Student: The target is the phage exclusion lipoprotein Cor from Erwinia rhapontici.

Target sequence: MEILRKSLLILVVVSSASCVTNTPPICHNTAHLSRGDYDIPIFDIRQGVNDKEYRSGSVFGYEWVKRGSFTYTGECDKLAYKVTQ

Starting antibody Fv: VH: EVQLQESGPSLVKPSQTLSLTCSVTGDSVSSRLWSWIRKFPGNKLEYMGYILSRGNIFYHPSLKSRISITRDTSKNQYYLQLNSVTTEDTATYYCARSNLDYWGQGTSVTVSS VL: DIVLTQSPATLSVTPGDSVSLSCRASQSVSNNLHWYQQKSHESPRLLIKYATHLQSGIPSRFSGSGSGTDFTLSINSVETEDFGMYFCQQDDNEPYTFGGGTKLEIK

Predicted structure:
Amino acid sequence: MEILRKSLLILVVVSSASCVTNTPPICHNTAHLSRGDYDIPIFDIRQGVNDKEYRSGSVFGYEWVKRGSFTYTGECDKLAYKVTQ
Amino acid sequence: EVQLQESGPSLVKPSQTLSLTCSVTGDSVSSRLWSWIRKFPGNKLEYMGYILSRGNIFYHPSLKSRISITRDTSKNQYYLQLNSVTTEDTATYYCARSNLDYWGQGTSVTVSS
Amino acid sequence: DIVLTQSPATLSVTPGDSVSLSCRASQSVSNNLHWYQQKSHESPRLLIKYATHLQSGIPSRFSGSGSGTDFTLSINSVETEDFGMYFCQQDDNEPYTFGGGTKLEIK
Repeated sequence: MEILRKSLLILVVVSSASCVTNTPPICHNTAHLSRGDYDIPIFDIRQGVNDKEYRSGSVFGYEWVKRGSFTYTGECDKLAYKVTQ
Repeated sequence: EVQLQESGPSLVKPSQTLSLTCSVTGDSVSSRLWSWIRKFPGNKLEYMGYILSRGNIFYHPSLKSRISITRDTSKNQYYLQLNSVTTEDTATYYCARSNLDYWGQGTSVTVSS
Repeated sequence: DIVLTQSPATLSVTPGDSVSLSCRASQSVSNNLHWYQQKSHESPRLLIKYATHLQSGIPSRFSGSGSGTDFTLSINSVETEDFGMYFCQQDDNEPYTFGGGTKLEIK
């Protein structure tokens, strides 16, 4: 029963995610991972309580990721500042 | 592979408008910041401005009254327009991707009577 | 505007020498300092990003160090293809600026 509910939740999340992924990225951040720097496509930007968050593709699986996970956010930060005003 | 190519006139008369095109392949002008840079005689480089994915712009303050950066996402191109040129605008003009990791070949522009 | 001062203006060396090129910023640029090489009749090529990070495809004889206001590009055992101009560039604050360059030439 519990395993079946977890499986259904996973299916619902996958369905929702696939519907949202048609838009192109709006900017890119750099993330430093085990083998070096990665160019991460960003699909949206939101202002969290204390930090910006980026809707991040590639290795981040289209999830909201806090600014501290990136080594470079300069391009995206320009966009978020100007778009929200 | 990302490639940028500048095109436009090599000679422009003083007081006219300089118009350049950057054609981009292997990446999208609607998904990144794109820049214009120029190199004067004597190896001085100047960052002229950029256009963001959503069309927001930034111009070097010294150029703000004369410069325009625009794009056409259907052609995957972006453009530089510099009005009222003088001989001091003689330079090699480059287009470049956001982190300046990819540059075009450069196009030499002479402003002369 | 943030002024980047590169020294020396010209550096004459023999292939095999190791060299260091300096870039000093008029105010802190944190690690937002990048190094480019430009050979005659070519476009600039990114060598080092964020002060210390070697760009993909650049030989390991190139390295960068520094933060804040004082930055160094080092070339271990200069090769004949390394001769040309070297520029530093900051993108910490607009307008973004370049250094005046260092010419690396054969002795």

Tutor: The structures and binding effects here are all model predictions, so experiments might show something different.

Student: Would heavy-chain N56->F, numbering each chain sequentially, make the binder better?

Tutor: Probably, yes. In CDR-H2, asparagine touches only target K82, whereas phenylalanine lies against L79, K82 and V83 on a target helix. The ring likely helps by covering this largely nonpolar patch. This candidate becomes the running best.

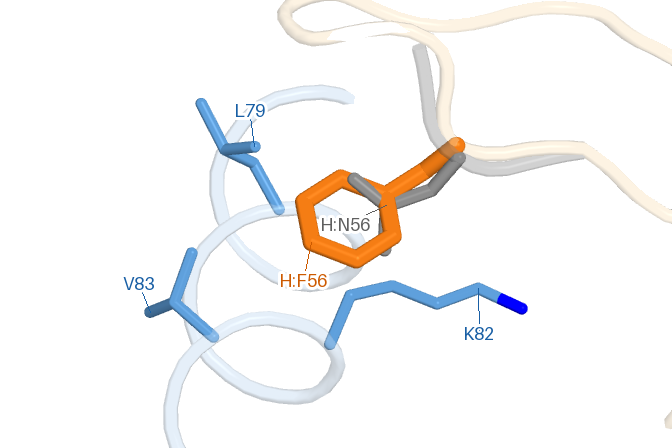
Heavy-chain N56->F beside target L79, K82 and V83, with the old side chain gray, the new one orange and target residues blue. In every panel, a dashed line is a polar contact in that particular model; the text follows the consensus of the predictions, so the two can differ.

Student: Might adding heavy-chain S30->D, L52->F and N99->I be expected to weaken binding?

Tutor: No; predicted binding improves, and all three carry forward. In CDR-H2, F52 keeps leucine's contacts with target K78 and L79 and adds C27 and E75. D30 in CDR-H1 grazes target P24 and P25, while I99 in CDR-H3 gives up target Y72 and only brushes K78. Heavy-chain Y50 and light-chain E94 gain polar contacts with target K82. Fuller packing by the ring may explain the gain, but no substitution is tested alone.

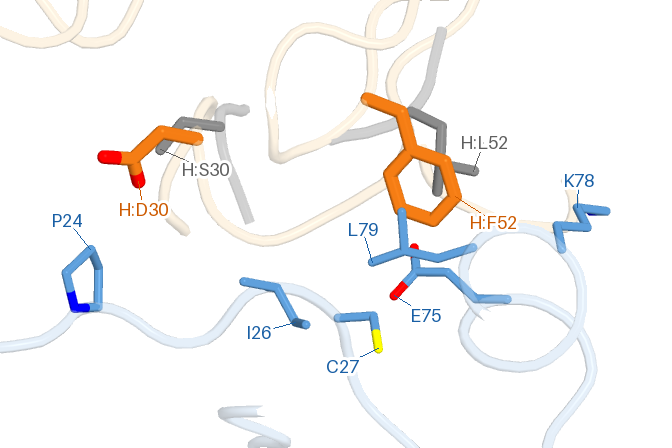
Heavy-chain L52->F and S30->D with target P24, C27, E75, K78 and L79.

Student: How do heavy-chain L33->H and S53->L affect recognition of the target?

Tutor: Predicted recognition suffers greatly, and no reliable pose emerges. In the running best, which stands, heavy-chain L33 rests against target E75 and bonds to it through the backbone, while heavy-chain S53 hydrogen-bonds to the backbone of target I26. Leucine cannot replace that hydroxyl, though either substitution could be responsible.

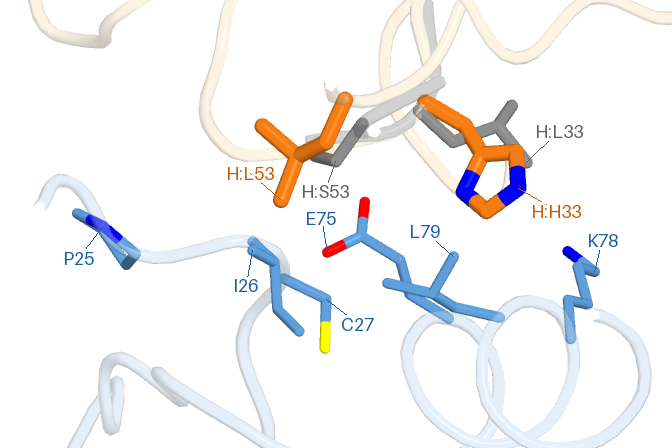
Heavy-chain S53->L and L33->H laid onto the earlier pose, near target I26, E75 and K78.

Student: Would heavy-chain R54->L with light-chain Y50->V improve the binder?

Tutor: Probably, yes. Heavy-chain position 54 trades a salt bridge with target D44 for contact with L79, plausibly extending the nonpolar cover of the helix. In CDR-L2, the smaller V50 loses target G74 but keeps Y72, which heavy-chain I99 now also reaches. Their contributions cannot be separated, and both join the running best.

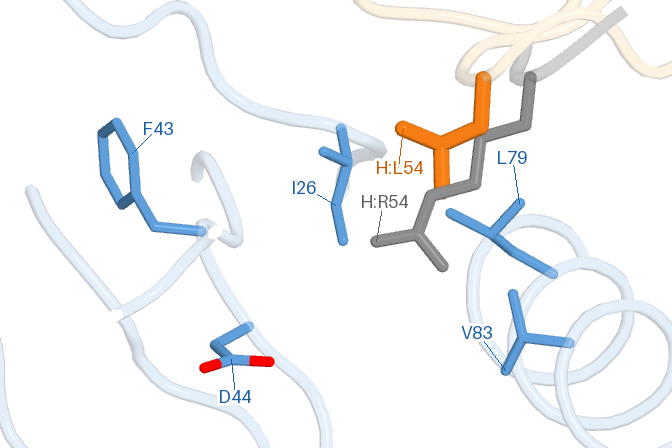
Heavy-chain R54->L with target I26, D44 and L79.

Student: Might the candidate with heavy-chain Y50->H and F56->W be expected to bind more poorly?

Tutor: Yes, far poorer binding is expected, so neither is kept. Heavy-chain Y50 touches target K78 and hydrogen-bonds to K82, whereas the shorter histidine makes no lasting contact. Tryptophan retains target K82 but loses L79 and V83, suggesting that a bigger ring need not fit this patch. The salt bridge from light-chain E94 to target K82 also disappears.

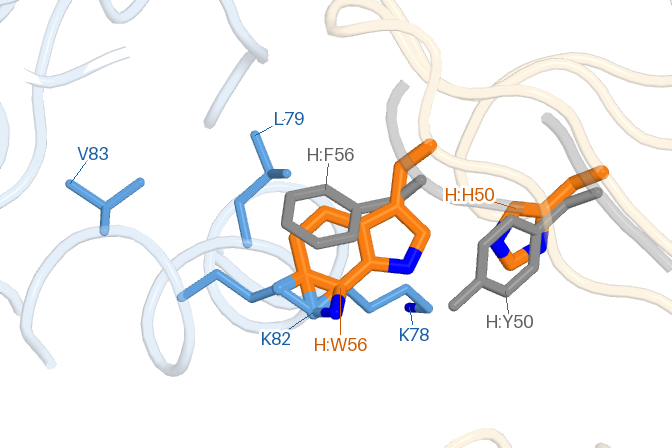
Heavy-chain F56->W and Y50->H with target K78, L79, K82 and V83.

Student: I wonder what heavy-chain S98->N and light-chain D91->Y do to recognition.

Tutor: It is predicted to suffer badly, with no dependable placement of the antibody, and both are dropped. S98 in CDR-H3 hydrogen-bonds to target E75, and D91 in CDR-L3 lightly touches target Y72 and K78. Both replacements are larger, so crowding is one possible cause.

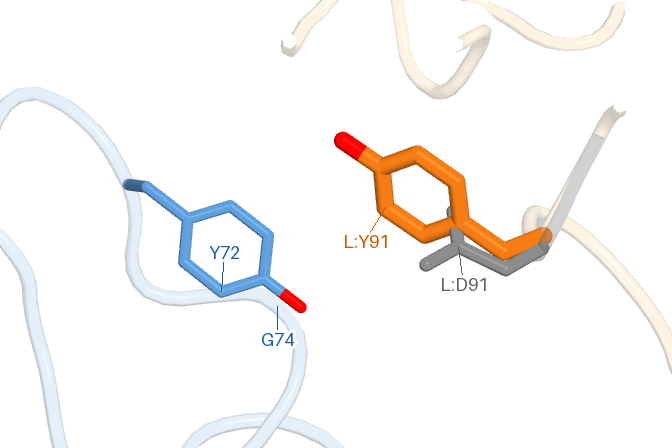
Light-chain D91->Y laid onto the earlier pose, near target Y72 and G74.

Student: Would heavy-chain F56->R and I99->N, together with light-chain Y96->P, make a better binder?

Tutor: Probably not; it looks far worse, and the running best stays. With no trustworthy pose, only the old contacts offer clues. The candidate removes the ring on target L79, K82 and V83, the isoleucine on target Y72, and the CDR-L3 tyrosine that hydrogen-bonds to target K78. Arginine might also be repelled by target K82.

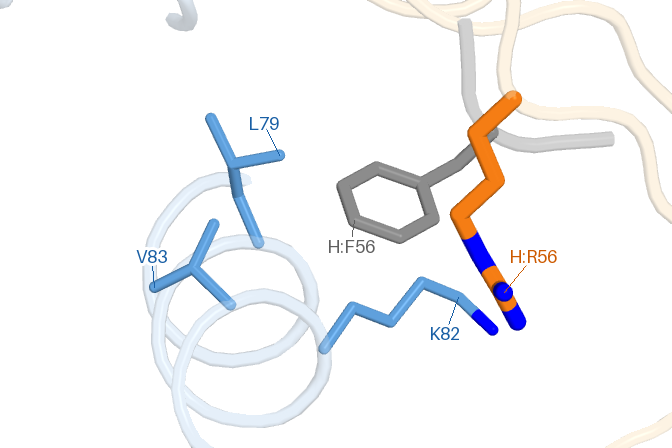
Heavy-chain F56->R laid onto the earlier pose, near target L79, K82 and V83.

Student: Should we expect poorer binding from heavy-chain F52->L and I99->V with light-chain V50->Y?

Tutor: Yes, predicted binding is much poorer, and none carries forward. Leucine keeps target L79 and picks up K82, but loses C27, E75 and K78. Valine no longer reaches target Y72, although the restored light-chain tyrosine touches it. The shrinking of both heavy-chain side chains may loosen the fit, but the blame cannot be divided.

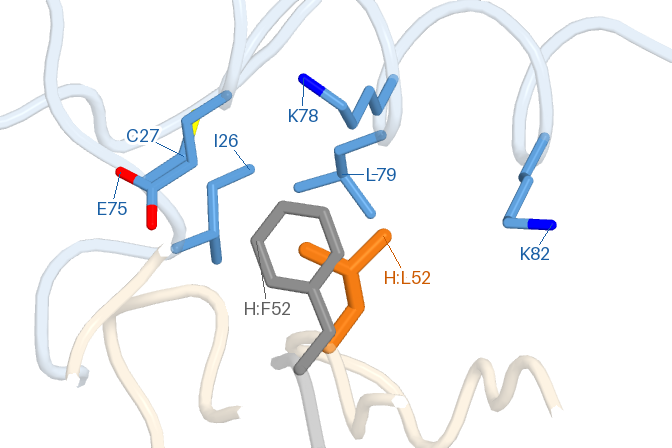
Heavy-chain F52->L with target C27, E75, K78, L79 and K82.

Student: What is the effect of light-chain H53->Q on recognition?

Tutor: Recognition is predicted to improve, making this the running best. The CDR-L2 histidine lies against target H32 and T71 and hydrogen-bonds to D37. Glutamine instead bonds to the backbone of target T71, which its flexible amide may suit better. Other contacts shift too: heavy-chain L54 gains target I26 and light-chain K49 gains target Y72, while heavy-chain F52 loses target C27. The benefit may therefore be partly indirect.

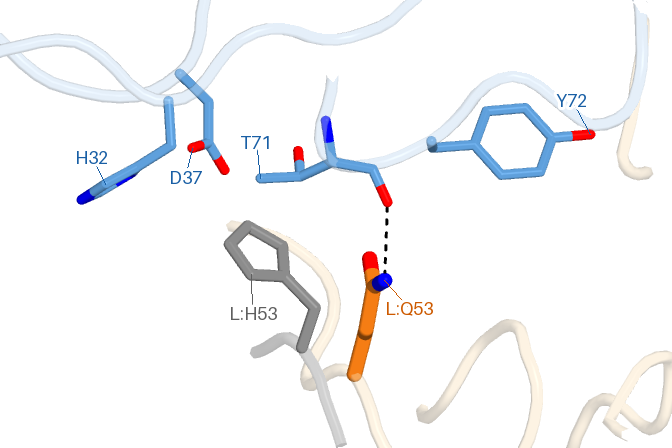
Light-chain H53->Q with target H32, D37, T71 and Y72.

Student: Would heavy-chain F52->L, F56->L and I99->S make the binder better?

Tutor: Probably not; it looks much worse and is set aside. Heavy-chain L52 and S99 touch the same target residues as before, while heavy-chain L56 exchanges target V83 for K78. Hydrogen bonds from heavy-chain Y50 to target K82 and from light-chain Q53 to target T71 vanish. Smaller side chains may reach similar neighbours while filling the space less well.

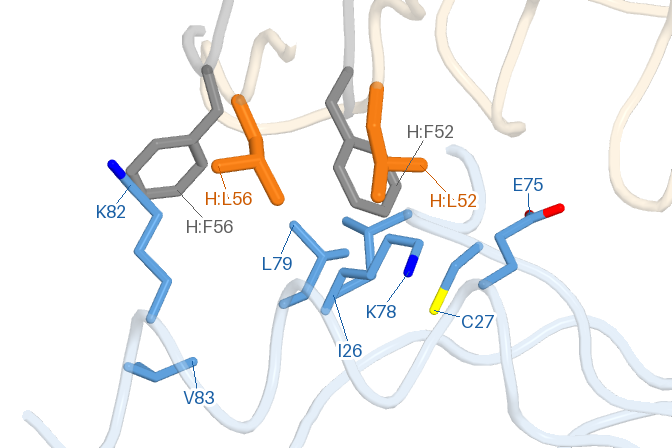
Heavy-chain F52->L and F56->L with target E75, K78, L79, K82 and V83.

Student: Might heavy-chain I99->E alone be expected to weaken binding?

Tutor: Yes, far weaker binding is expected, so isoleucine stays. Both side chains sit against target Y72, so the contacts do not explain the drop. One possibility is the cost of partly burying a charge without a partner.

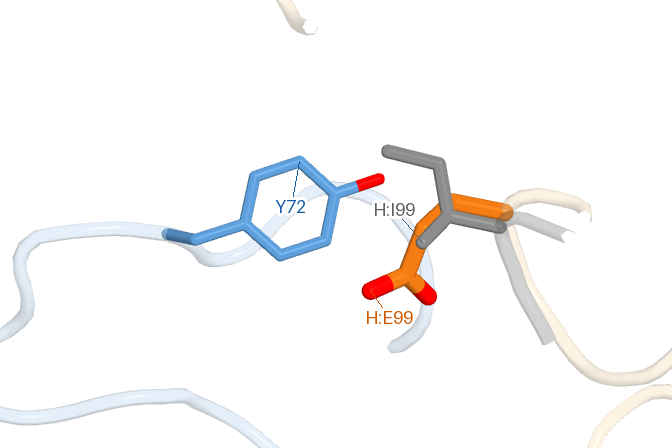
Heavy-chain I99->E beside target Y72.

Student: I wonder how heavy-chain F52->Y changes recognition.

Tutor: It suffers sharply in the prediction, and phenylalanine is retained. Tyrosine still meets target E75, K78 and L79, and even adds a hydrogen bond to the E75 backbone. However, heavy-chain S31 loses its bond to the backbone of target P25. Accommodating the hydroxyl may shift the neighbouring loop, so a new hydrogen bond need not be a net gain.

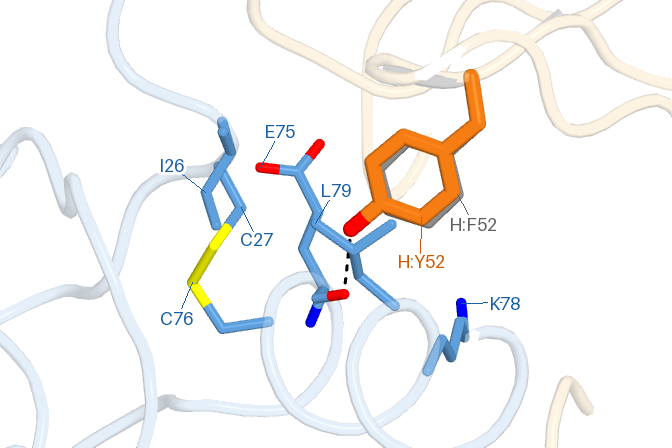
Heavy-chain F52->Y with target E75, K78 and L79.

Student: Would light-chain E94->L and Y96->N improve the binder?

Tutor: Probably not; this candidate looks far worse, has no convincing bound arrangement and is discarded. In the running best, these CDR-L3 residues meet the helix lysines: E94 forms a salt bridge with target K82, and Y96 leans on target K78. Losing the charge, the ring or both could account for the result.

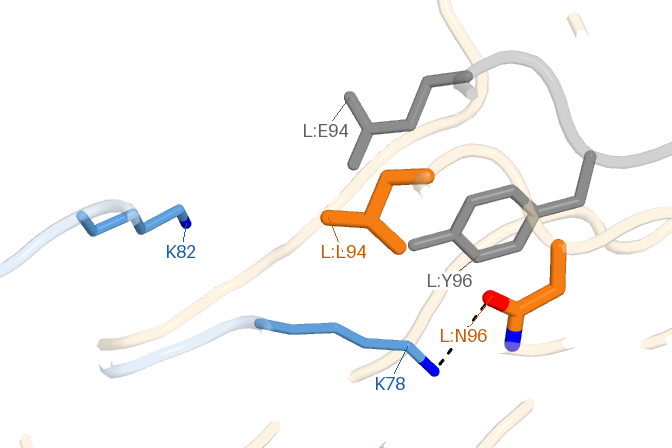
Light-chain E94->L and Y96->N with target K78 and K82.

Student: Is poorer binding expected with heavy-chain S31->T and F56->D?

Tutor: Yes, computed binding is far poorer, so the running best is unchanged. Threonine keeps contact with target P25 and H28 but loses serine's hydrogen bond to the P25 backbone. Aspartate forms a salt bridge with target K82 while leaving L79 and V83, and light-chain E94 loses its own bridge to that lysine. The new charge pair seems merely to replace an existing one, at the expense of nonpolar contact.

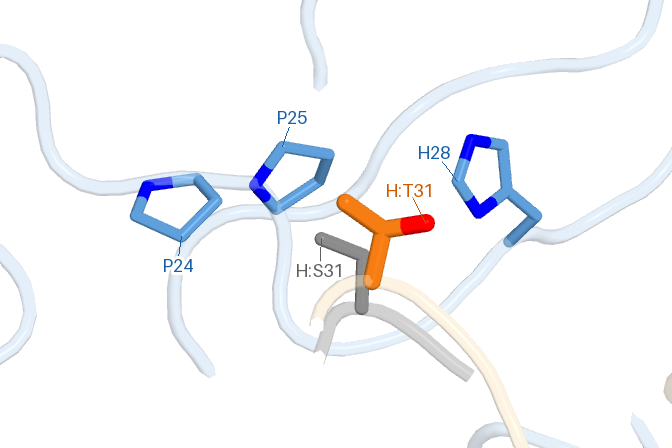
Heavy-chain S31->T with target P24, P25 and H28.

Student: What does heavy-chain S53->D do to recognition?

Tutor: Modelled recognition suffers greatly, and serine stays. Aspartate still touches target I26, but the hydrogen bond to its backbone is gone, and heavy-chain L54 loses touch with that residue too. The site probably prefers a small, neutral hydroxyl, which would also fit the earlier result with leucine.

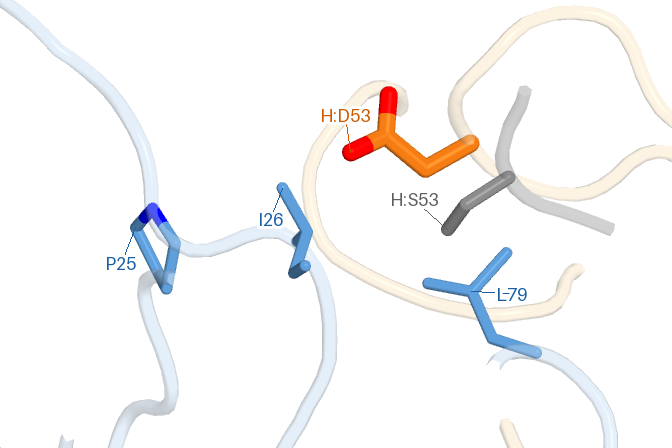
Heavy-chain S53->D with target P25, I26 and L79.

Student: Which design is best overall?

Tutor: It is the one completed by light-chain H53->Q, which also carries light-chain Y50->V and heavy-chain S30->D, L52->F, R54->L, N56->F and N99->I. It is predicted to bind far better than the start, with a confidently modelled interface.

Final sequence: VH: EVQLQESGPSLVKPSQTLSLTCSVTGDSVDSRLWSWIRKFPGNKLEYMGYIFSLGFIFYHPSLKSRISITRDTSKNQYYLQLNSVTTEDTATYYCARSILDYWGQGTSVTVSS VL: DIVLTQSPATLSVTPGDSVSLSCRASQSVSNNLHWYQQKSHESPRLLIKVATQLQSGIPSRFSGSGSGTDFTLSINSVETEDFGMYFCQQDDNEPYTFGGGTKLEIK

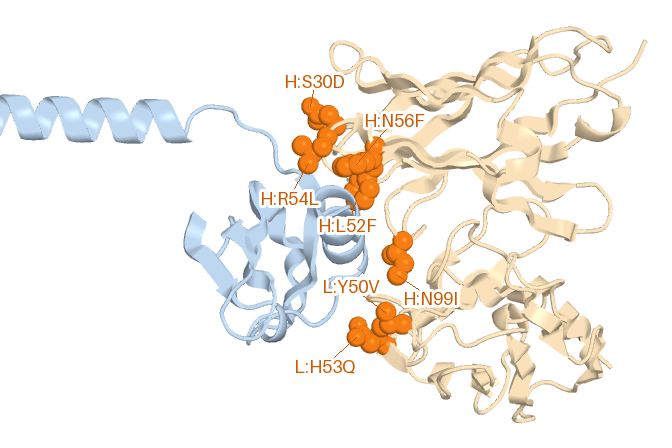
The whole final complex, with the target pale blue, the binder pale orange and side chains that differ from the start as orange spheres.

Student: What does this target want from a binder?

Tutor: The predictions favor nonpolar cover along the target helix from E75 to V83, supplied by heavy-chain F52, L54 and F56. Beside target Y72, they favor heavy-chain I99 and light-chain V50. Of these, only F56 is introduced alone, although single replacements also support F52 and I99.

Around that core, they favor well-placed polar groups. Heavy-chain S31 and S53 and light-chain Q53 bond to the target backbone at P25, I26 and T71, respectively. Heavy-chain R32 pairs with target D39, and heavy-chain S98 with target E75. Target K78 and K82 are met by the acids of light-chain D91 and E94 and the tyrosines at light-chain 96 and heavy-chain 50.

The clearest things to avoid are aspartate at heavy-chain 53, glutamate at heavy-chain 99 and tyrosine at heavy-chain 52, each predicted to be very costly alone. Replacing heavy-chain F56 or the partners of the target lysines also looks unfavorable, though that evidence comes only from combined substitutions.